The surface this binder covers on its target, a bacterial DUF2283 domain-containing protein, is a stretch of beta strands and adjoining loops, rich in acidic side chains with tyrosines and valines among them. The binder is a nanobody, numbered sequentially along its chain rather than by an antibody scheme. All structures and binding effects here come from computation, with none measured.

Target: MKLNYYPETDSLYIDLSERPSVESREVSEGVVLDYDAQGNLVGIDIDNASKKVQLKELILSKLPGKVQTIAAWRIAT

Starting binder: EVQLVESGGGLVQAGGSLRLSCAASGFTVSNAKVTWYRQAPGKEREWVAAIYSPNLTIYADSVKGRFTISRDNSKNTVYLQMNSLKPEDTAVYYCNVRRWDENGELKMYWGQGTQVTVSS

Modelled complex:
Amino acid sequence: MKLNYYPETDSLYIDLSERPSVESREVSEGVVLDYDAQGNLVGIDIDNASKKVQLKELILSKLPGKVQTIAAWRIAT
Amino acid sequence: EVQLVESGGGLVQAGGSLRLSCAASGFTVSNAKVTWYRQAPGKEREWVAAIYSPNLTIYADSVKGRFTISRDNSKNTVYLQMNSLKPEDTAVYYCNVRRWDENGELKMYWGQGTQVTVSS
Repeated sequence: MKLNYYPETDSLYIDLSERPSVESREVSEGVVLDYDAQGNLVGIDIDNASKKVQLKELILSKLPGKVQTIAAWRIAT
Repeated sequence: EVQLVESGGGLVQAGGSLRLSCAASGFTVSNAKVTWYRQAPGKEREWVAAIYSPNLTIYADSVKGRFTISRDNSKNTVYLQMNSLKPEDTAVYYCNVRRWDENGELKMYWGQGTQVTVSS
């Protein structure tokens, strides 16, 4: 699972699977779910993310498998 | 190589119409989310409209009912039809796509932008 924040647009893409998205549904203003051909969720696309999601805190609890930390969040203008 | 080229901007009177084009190369628009953003001088870039595969279109509240995003797969081009234009629509309009690169990163690509100026 990959969280991709794009400061330029204040958008967040949560990538849940490597399978391609073939259908999307808007579930609320600027929140879109991406599905594969089998109807499984593969992504979540959030516009204006800082107004909708707490971006400064991420807590992971009881996830299976490895946790790999990518280089620290760079606070840039 | 992913490239986006916007065109169709210009000077138009309030109440007028313009159609912007976002011509894509290096990927197929039929399989992509293509988004229009705009940026006025001294302001933050603003989300305007997006088209998702196959047919979902979504709009910012400020343009809903006036702007229509569409796709022509045969020309690999996304359009933004802008009707009932207002001076506050004055901005540089950019199209944008996110694509997986060779390293598995979901990279953001921009066009050069096209200027829209709406005179009162």

At the start, the binder's CDR2 lies over the target strands bearing Ser24 and Val32, its CDR3 lies over target Tyr6 and Tyr13, and its Lys33 pairs with target Asp45 and Asp47. Every change below is in the binder, and each mutant is built on the running best.

The first mutant combines L56R and G104R. Leu56 rests on target Ser24, Arg25, Glu26 and Val32, while Gly104 only grazes target Lys2. With these changes, the binder is predicted to bind less avidly. No reliable bound arrangement emerges. Either arginine could be responsible, since each puts positive charge near a basic target residue.

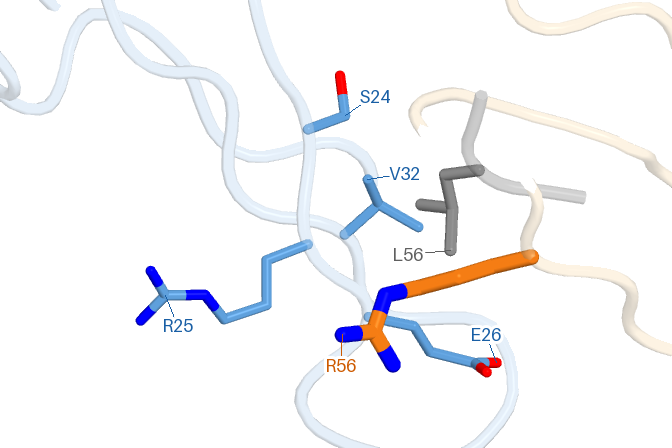
L56R beside target Ser24, Arg25, Glu26 and Val32, with the old side chain gray, the new one orange and target residues blue. These views use one predicted model apiece and draw its polar contacts as dashes; a bond that most other predictions lack is treated as absent in the text.

Next come I58H and M108D. Ile58 leans on target Glu26, and Met108 covers target Tyr6 and Thr9. The predicted effect on binding is a large reduction, and the model cannot place the binder with confidence. Both changes swap a greasy side chain for a polar one, which plausibly costs nonpolar contact.

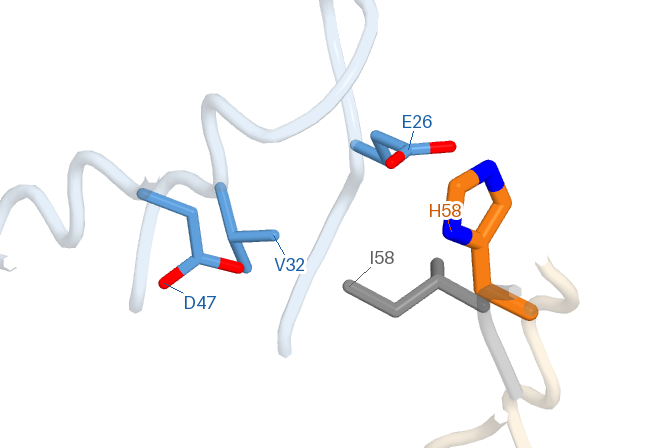
I58H with target Glu26, Val32 and Asp47.

P54S and N96H alter residues that do little: Pro54 skims target Val22 and Glu23, and Asn96 has no steady partner. This mutant looks like a better binder in the prediction and becomes the running best. Ser54 touches Glu23 and hydrogen-bonds to target Ser24, as proline's side chain cannot, while His96 reaches target Thr9. Binder Trp47 also picks up target Glu29 and Gly30, though some contacts elsewhere lapse. Either change could account for the gain.

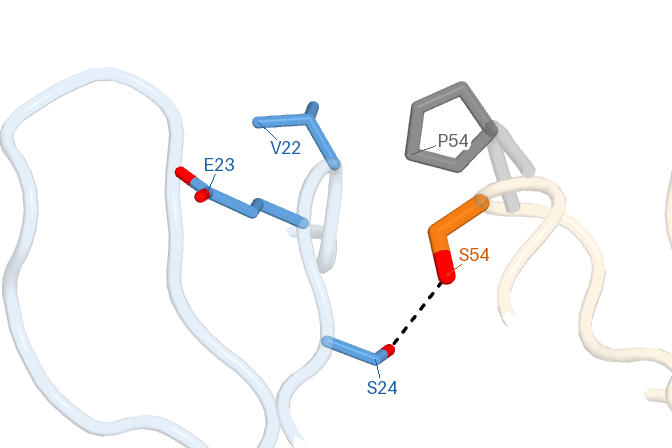
P54S with target Val22, Glu23 and Ser24.

K33R is paired with L56K. Lys33 forms salt bridges to target Asp45 and Asp47, and Leu56 fills the patch between target Ser24 and Val32. Set against the running best, this mutant is computed to be a much weaker binder, with no dependable docking. Arginine keeps the charge at 33 but may fit poorly, and lysine may be too polar for leucine's site.

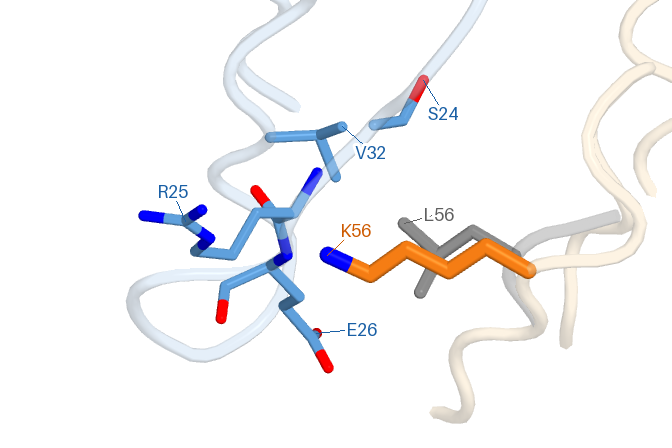
L56K, overlaid on the earlier design's pose, with target Ser24, Arg25, Glu26 and Val32.

Then come S54A and I58L. Ser54 has its hydrogen bond to target Ser24, and Ile58 now touches both Glu26 and Val32. This form is predicted to grip far less tightly, and its position on the target is uncertain. Alanine has no hydroxyl and leucine lacks isoleucine's beta branch, so even these modest changes may remove something useful.

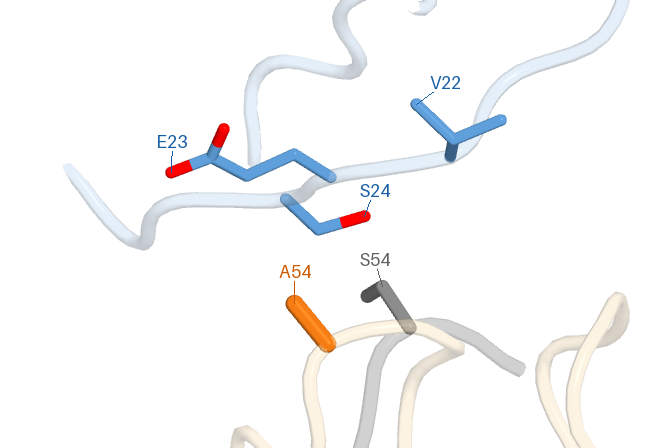
S54A with target Val22, Glu23 and Ser24.

I58T changes that same isoleucine, and L106D replaces a leucine lying against target Tyr6 and Tyr13. With this pair, the binder is expected to bind more avidly, so both are carried forward. Thr58 keeps the beta branch and the Glu26 contact but loses Val32. Asp106 touches and hydrogen-bonds to Tyr6, giving up Tyr13. Binder Arg45 gains a hydrogen bond to the backbone of target Glu8, while binder Arg98 loses its salt bridge to Asp45. These trades don't clearly explain the gain.

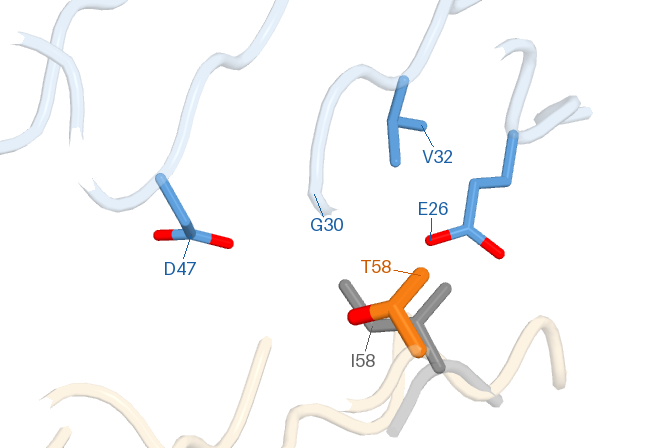
I58T with target Glu26, Gly30, Val32 and Asp47.

L56I and D106F replace the leucine spanning target Ser24 to Glu26 and Val32, and the aspartate bonded to target Tyr6. Judged against the running best, the modelled effect is a large reduction in binding. Ile56 no longer reaches Glu26, Phe106 touches Tyr6 without the hydrogen bond, and binder Arg45 lets go of Glu8. Leucine's particular shape may matter, though this pair cannot settle that.

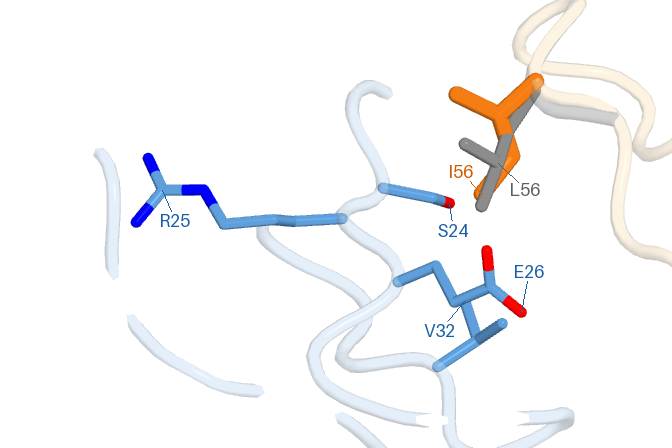
L56I with target Ser24, Arg25, Glu26 and Val32.

L56R returns, now with Y59L. Leu56 sits in its usual patch, and Tyr59 merely brushes target Glu26 and Glu29. The mutant looks like a far worse binder in the model, which finds no convincing complex. Arginine at 56 has now accompanied a loss with different partners, suggesting that neighboring Glu26 does not make this a good site for positive charge.

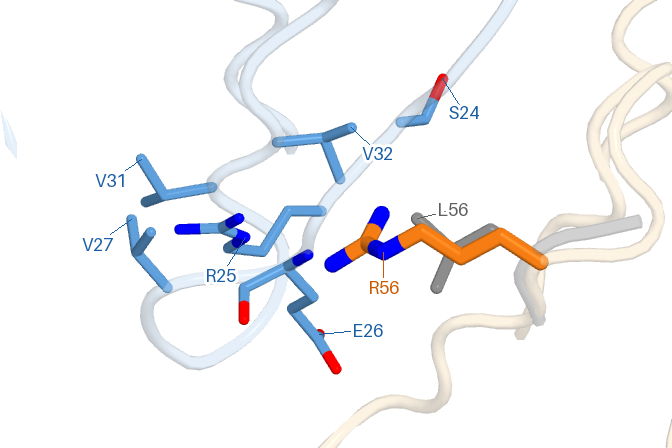
L56R, overlaid on the earlier design's pose, with target Ser24, Arg25, Glu26 and Val32 among the residues drawn.

D106L and M108P both lie in CDR3, where Asp106 bonds to target Tyr6 and Met108 touches Tyr6, Glu8 and Thr9. The result is a weaker predicted binder than the running best. Leu106 makes only glancing contact with Tyr6, as does Pro108 with Glu8. Proline is short and constrains the backbone, so it probably cannot cover what methionine does.

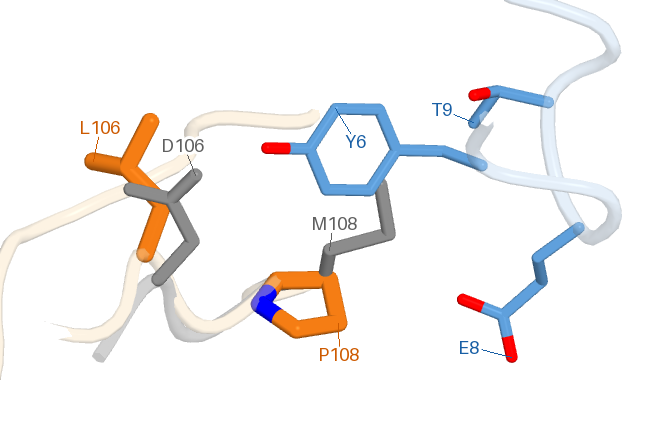
M108P and D106L with target Tyr6, Glu8 and Thr9.

Another mutant joins D106L, again replacing the partner of target Tyr6, to W100R. Trp100 has no lasting target contact at this stage. This form is expected to grip about as tightly, and the running best stands. Arg100 makes a salt bridge to target Asp15, Leu106 meets Tyr13, and binder Arg98 recovers Asp45. Those gains may be offset by the lost Tyr6 hydrogen bond and by Met108 leaving Glu8 and Thr9.

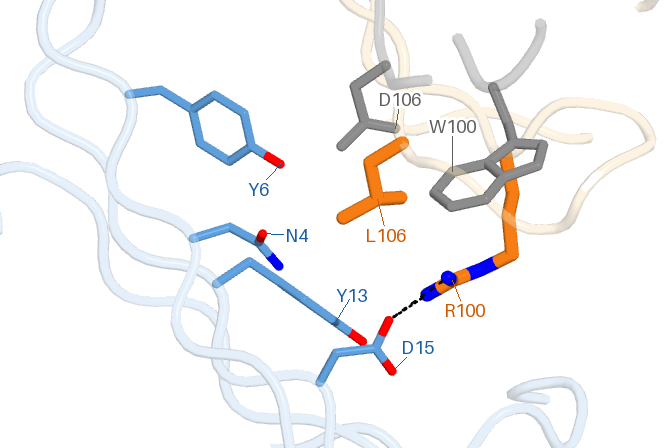
D106L and W100R with target Asn4, Tyr6, Tyr13 and Asp15.

D106L is next combined with M108L, changing the aspartate on target Tyr6 and the methionine across Tyr6, Glu8 and Thr9. With these, the binder is predicted to bind less avidly. Leu106 touches both Tyr6 and Tyr13, while Leu108 keeps Tyr6 and Glu8 but misses Thr9. The contacts explain little here, though a branched leucine may fit less well than flexible methionine.

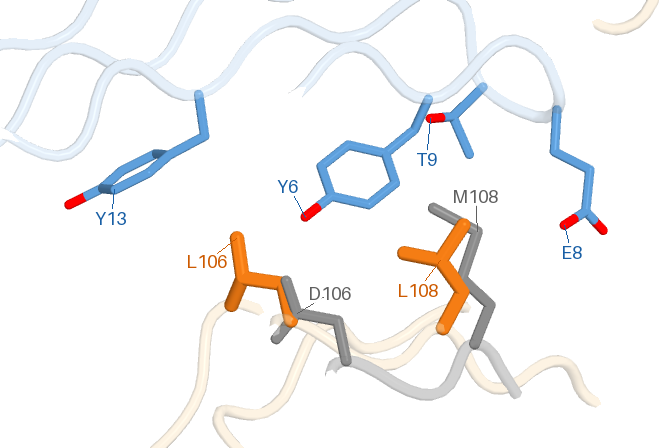
M108L and D106L with target Tyr6, Glu8, Thr9 and Tyr13.

L56Y and D106Y put tyrosines in place of the leucine on target Ser24, Arg25, Glu26 and Val32 and the aspartate on Tyr6. The computed effect is a steep reduction in binding, with no trustworthy pose to inspect. A bulky ring may not fit the site at 56, although Tyr106 could contribute too.

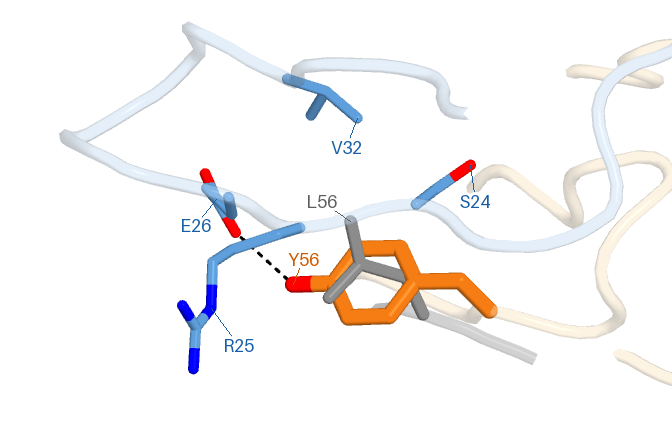
L56Y with target Ser24, Arg25, Glu26 and Val32.

H96N restores the starting asparagine where histidine touches target Thr9, and M108Q replaces the methionine over Tyr6, Glu8 and Thr9. This mutant looks, by prediction, like a worse binder. Asn96 hardly reaches Thr9, and Gln108 retains only Tyr6. Together they thin the cover over the Glu8 and Thr9 loop, a likely reason for the drop.

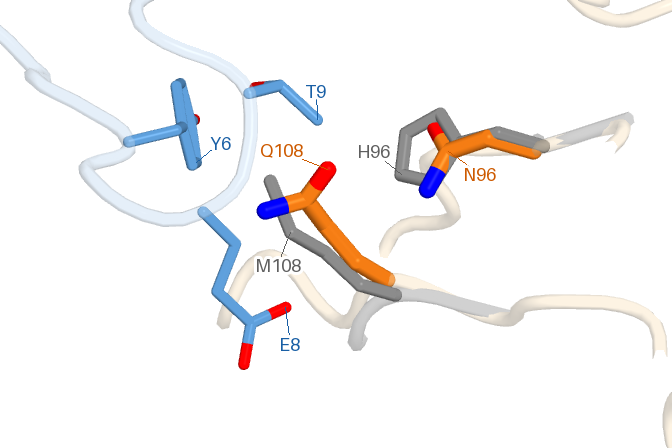
M108Q and H96N with target Tyr6, Glu8 and Thr9.

L56D and D106R bring new charges to the leucine site beside target Glu26 and Val32 and to the aspartate site on Tyr6. Set against the running best, the mutant is a much weaker binder in the calculation and has no well-defined placement. Aspartate at 56 would sacrifice nonpolar contact and may repel Glu26. The share due to Arg106 is unknown.

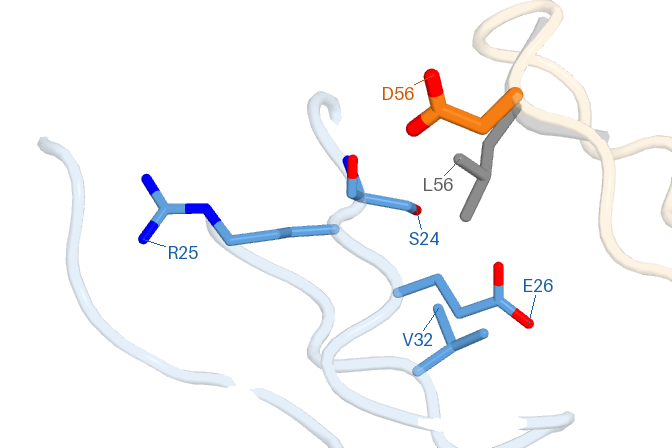
L56D, overlaid on the earlier design's pose, with target Ser24, Arg25, Glu26 and Val32.

W100R now comes with D106F, replacing the idle tryptophan and the aspartate bonded to target Tyr6. This form is predicted to grip more tightly and becomes the running best. Arg100 pairs with target Asp15, Phe106 lies against both Tyr6 and Tyr13, and binder Arg98 regains Tyr13 and Asp45. The mutant with W100R and D106L differs only at 106 and merely broke even, so phenylalanine supplies the edge over leucine, probably by spanning both tyrosines. That also points to L56I as the likelier cause of the earlier loss with D106F.

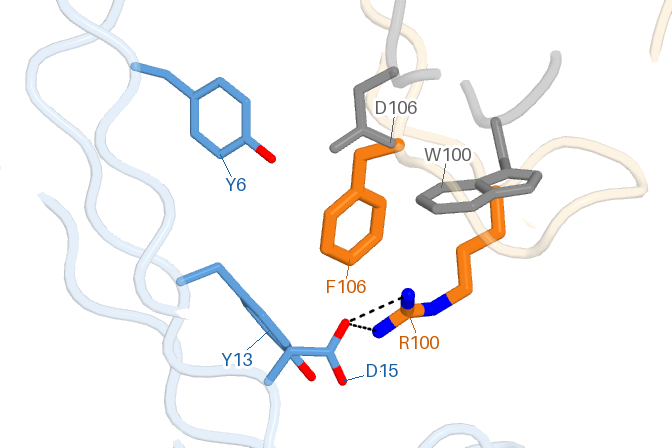
D106F and W100R with target Tyr6, Tyr13 and Asp15.

L56S and R98K shrink the leucine on the target's Ser24 and Val32 patch and replace the arginine that touches Tyr13 and pairs with Asp45. With both, the binder is expected to bind far less avidly. The model settles on no clear binding mode. Serine probably leaves the patch uncovered, and lysine keeps the charge but lacks arginine's broad, flat end.

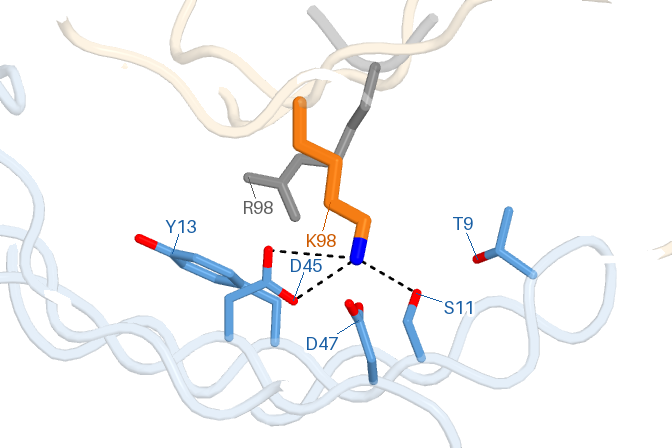
R98K with target Thr9, Ser11, Tyr13, Asp45 and Asp47.

L56I is tried with T58Q. Leu56 covers target Ser24, Arg25, Glu26 and Val32, and Thr58 touches Glu26. The predicted effect is a large reduction in binding. Gln58 hydrogen-bonds to Glu26 and the Gly30 backbone and touches Glu29, but Ile56 keeps only Glu26, and binder Trp47 loses Glu29 and Gly30. The new hydrogen bonds apparently cannot make up for the lost packing.

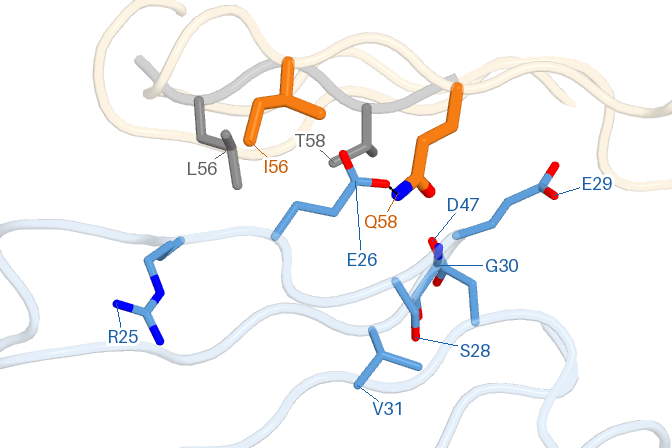
T58Q and L56I with target residues including Arg25, Glu26, Glu29 and Gly30.

Y52V is paired with Y59L. Tyr52 lies on target Val32 and Asp45 and hydrogen-bonds to the latter, while Tyr59 just skirts Glu29. The mutant looks like a worse binder in the model. Val52 loses those contacts and only grazes Ser24, whereas Leu59 remains marginal, so the missing tyrosine at 52 is the likelier cause.

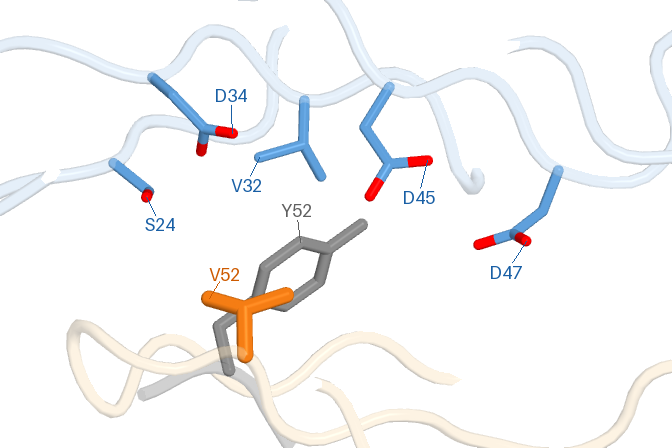
Y52V with target Ser24, Val32, Asp34, Asp45 and Asp47.

The overall best carries P54S, I58T, N96H, W100R and L106F relative to the start. It is predicted to bind far better than the starting design, with a confidently modelled interface.

Final binder: EVQLVESGGGLVQAGGSLRLSCAASGFTVSNAKVTWYRQAPGKEREWVAAIYSSNLTTYADSVKGRFTISRDNSKNTVYLQMNSLKPEDTAVYYCHVRRRDENGEFKMYWGQGTQVTVSS

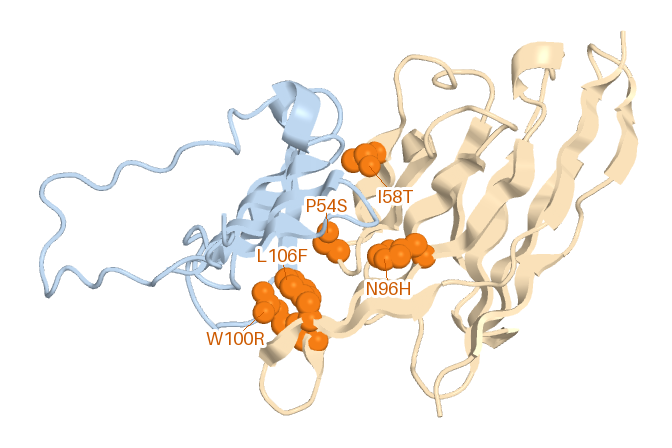
The whole final complex, with the target pale blue, the binder pale orange and side chains that differ from the start as orange spheres.

For this target, the predictions favor positive charges facing the aspartates: binder Lys33 at Asp45 and Asp47, Arg98 at Asp45, and Arg100 at Asp15. In CDR2, they favor Tyr52 on target Val32 and Asp45, Ser54 bonded to Ser24, a small beta-branched Thr58 beside Glu26, and above all Leu56, since every mutant replacing it fares worse. In CDR3, they favor Phe106 across target Tyr6 and Tyr13, Met108 on Tyr6 and His96 on Thr9. The framework contributes too, with Trp47 against target Glu29, Gly30, Asp47 and Asn48, and Tyr37, Arg45 and Trp110 at the Glu8 and Thr9 loop.

The predictions argue against charged, aromatic, small or beta-branched residues at 56, replacing Met108, and removing the ring and hydroxyl at 52. They also give no support to swapping lysine and arginine at 33 or 98. Because the changes come in pairs, these warnings are firmest where a position gives the same result with several different partners.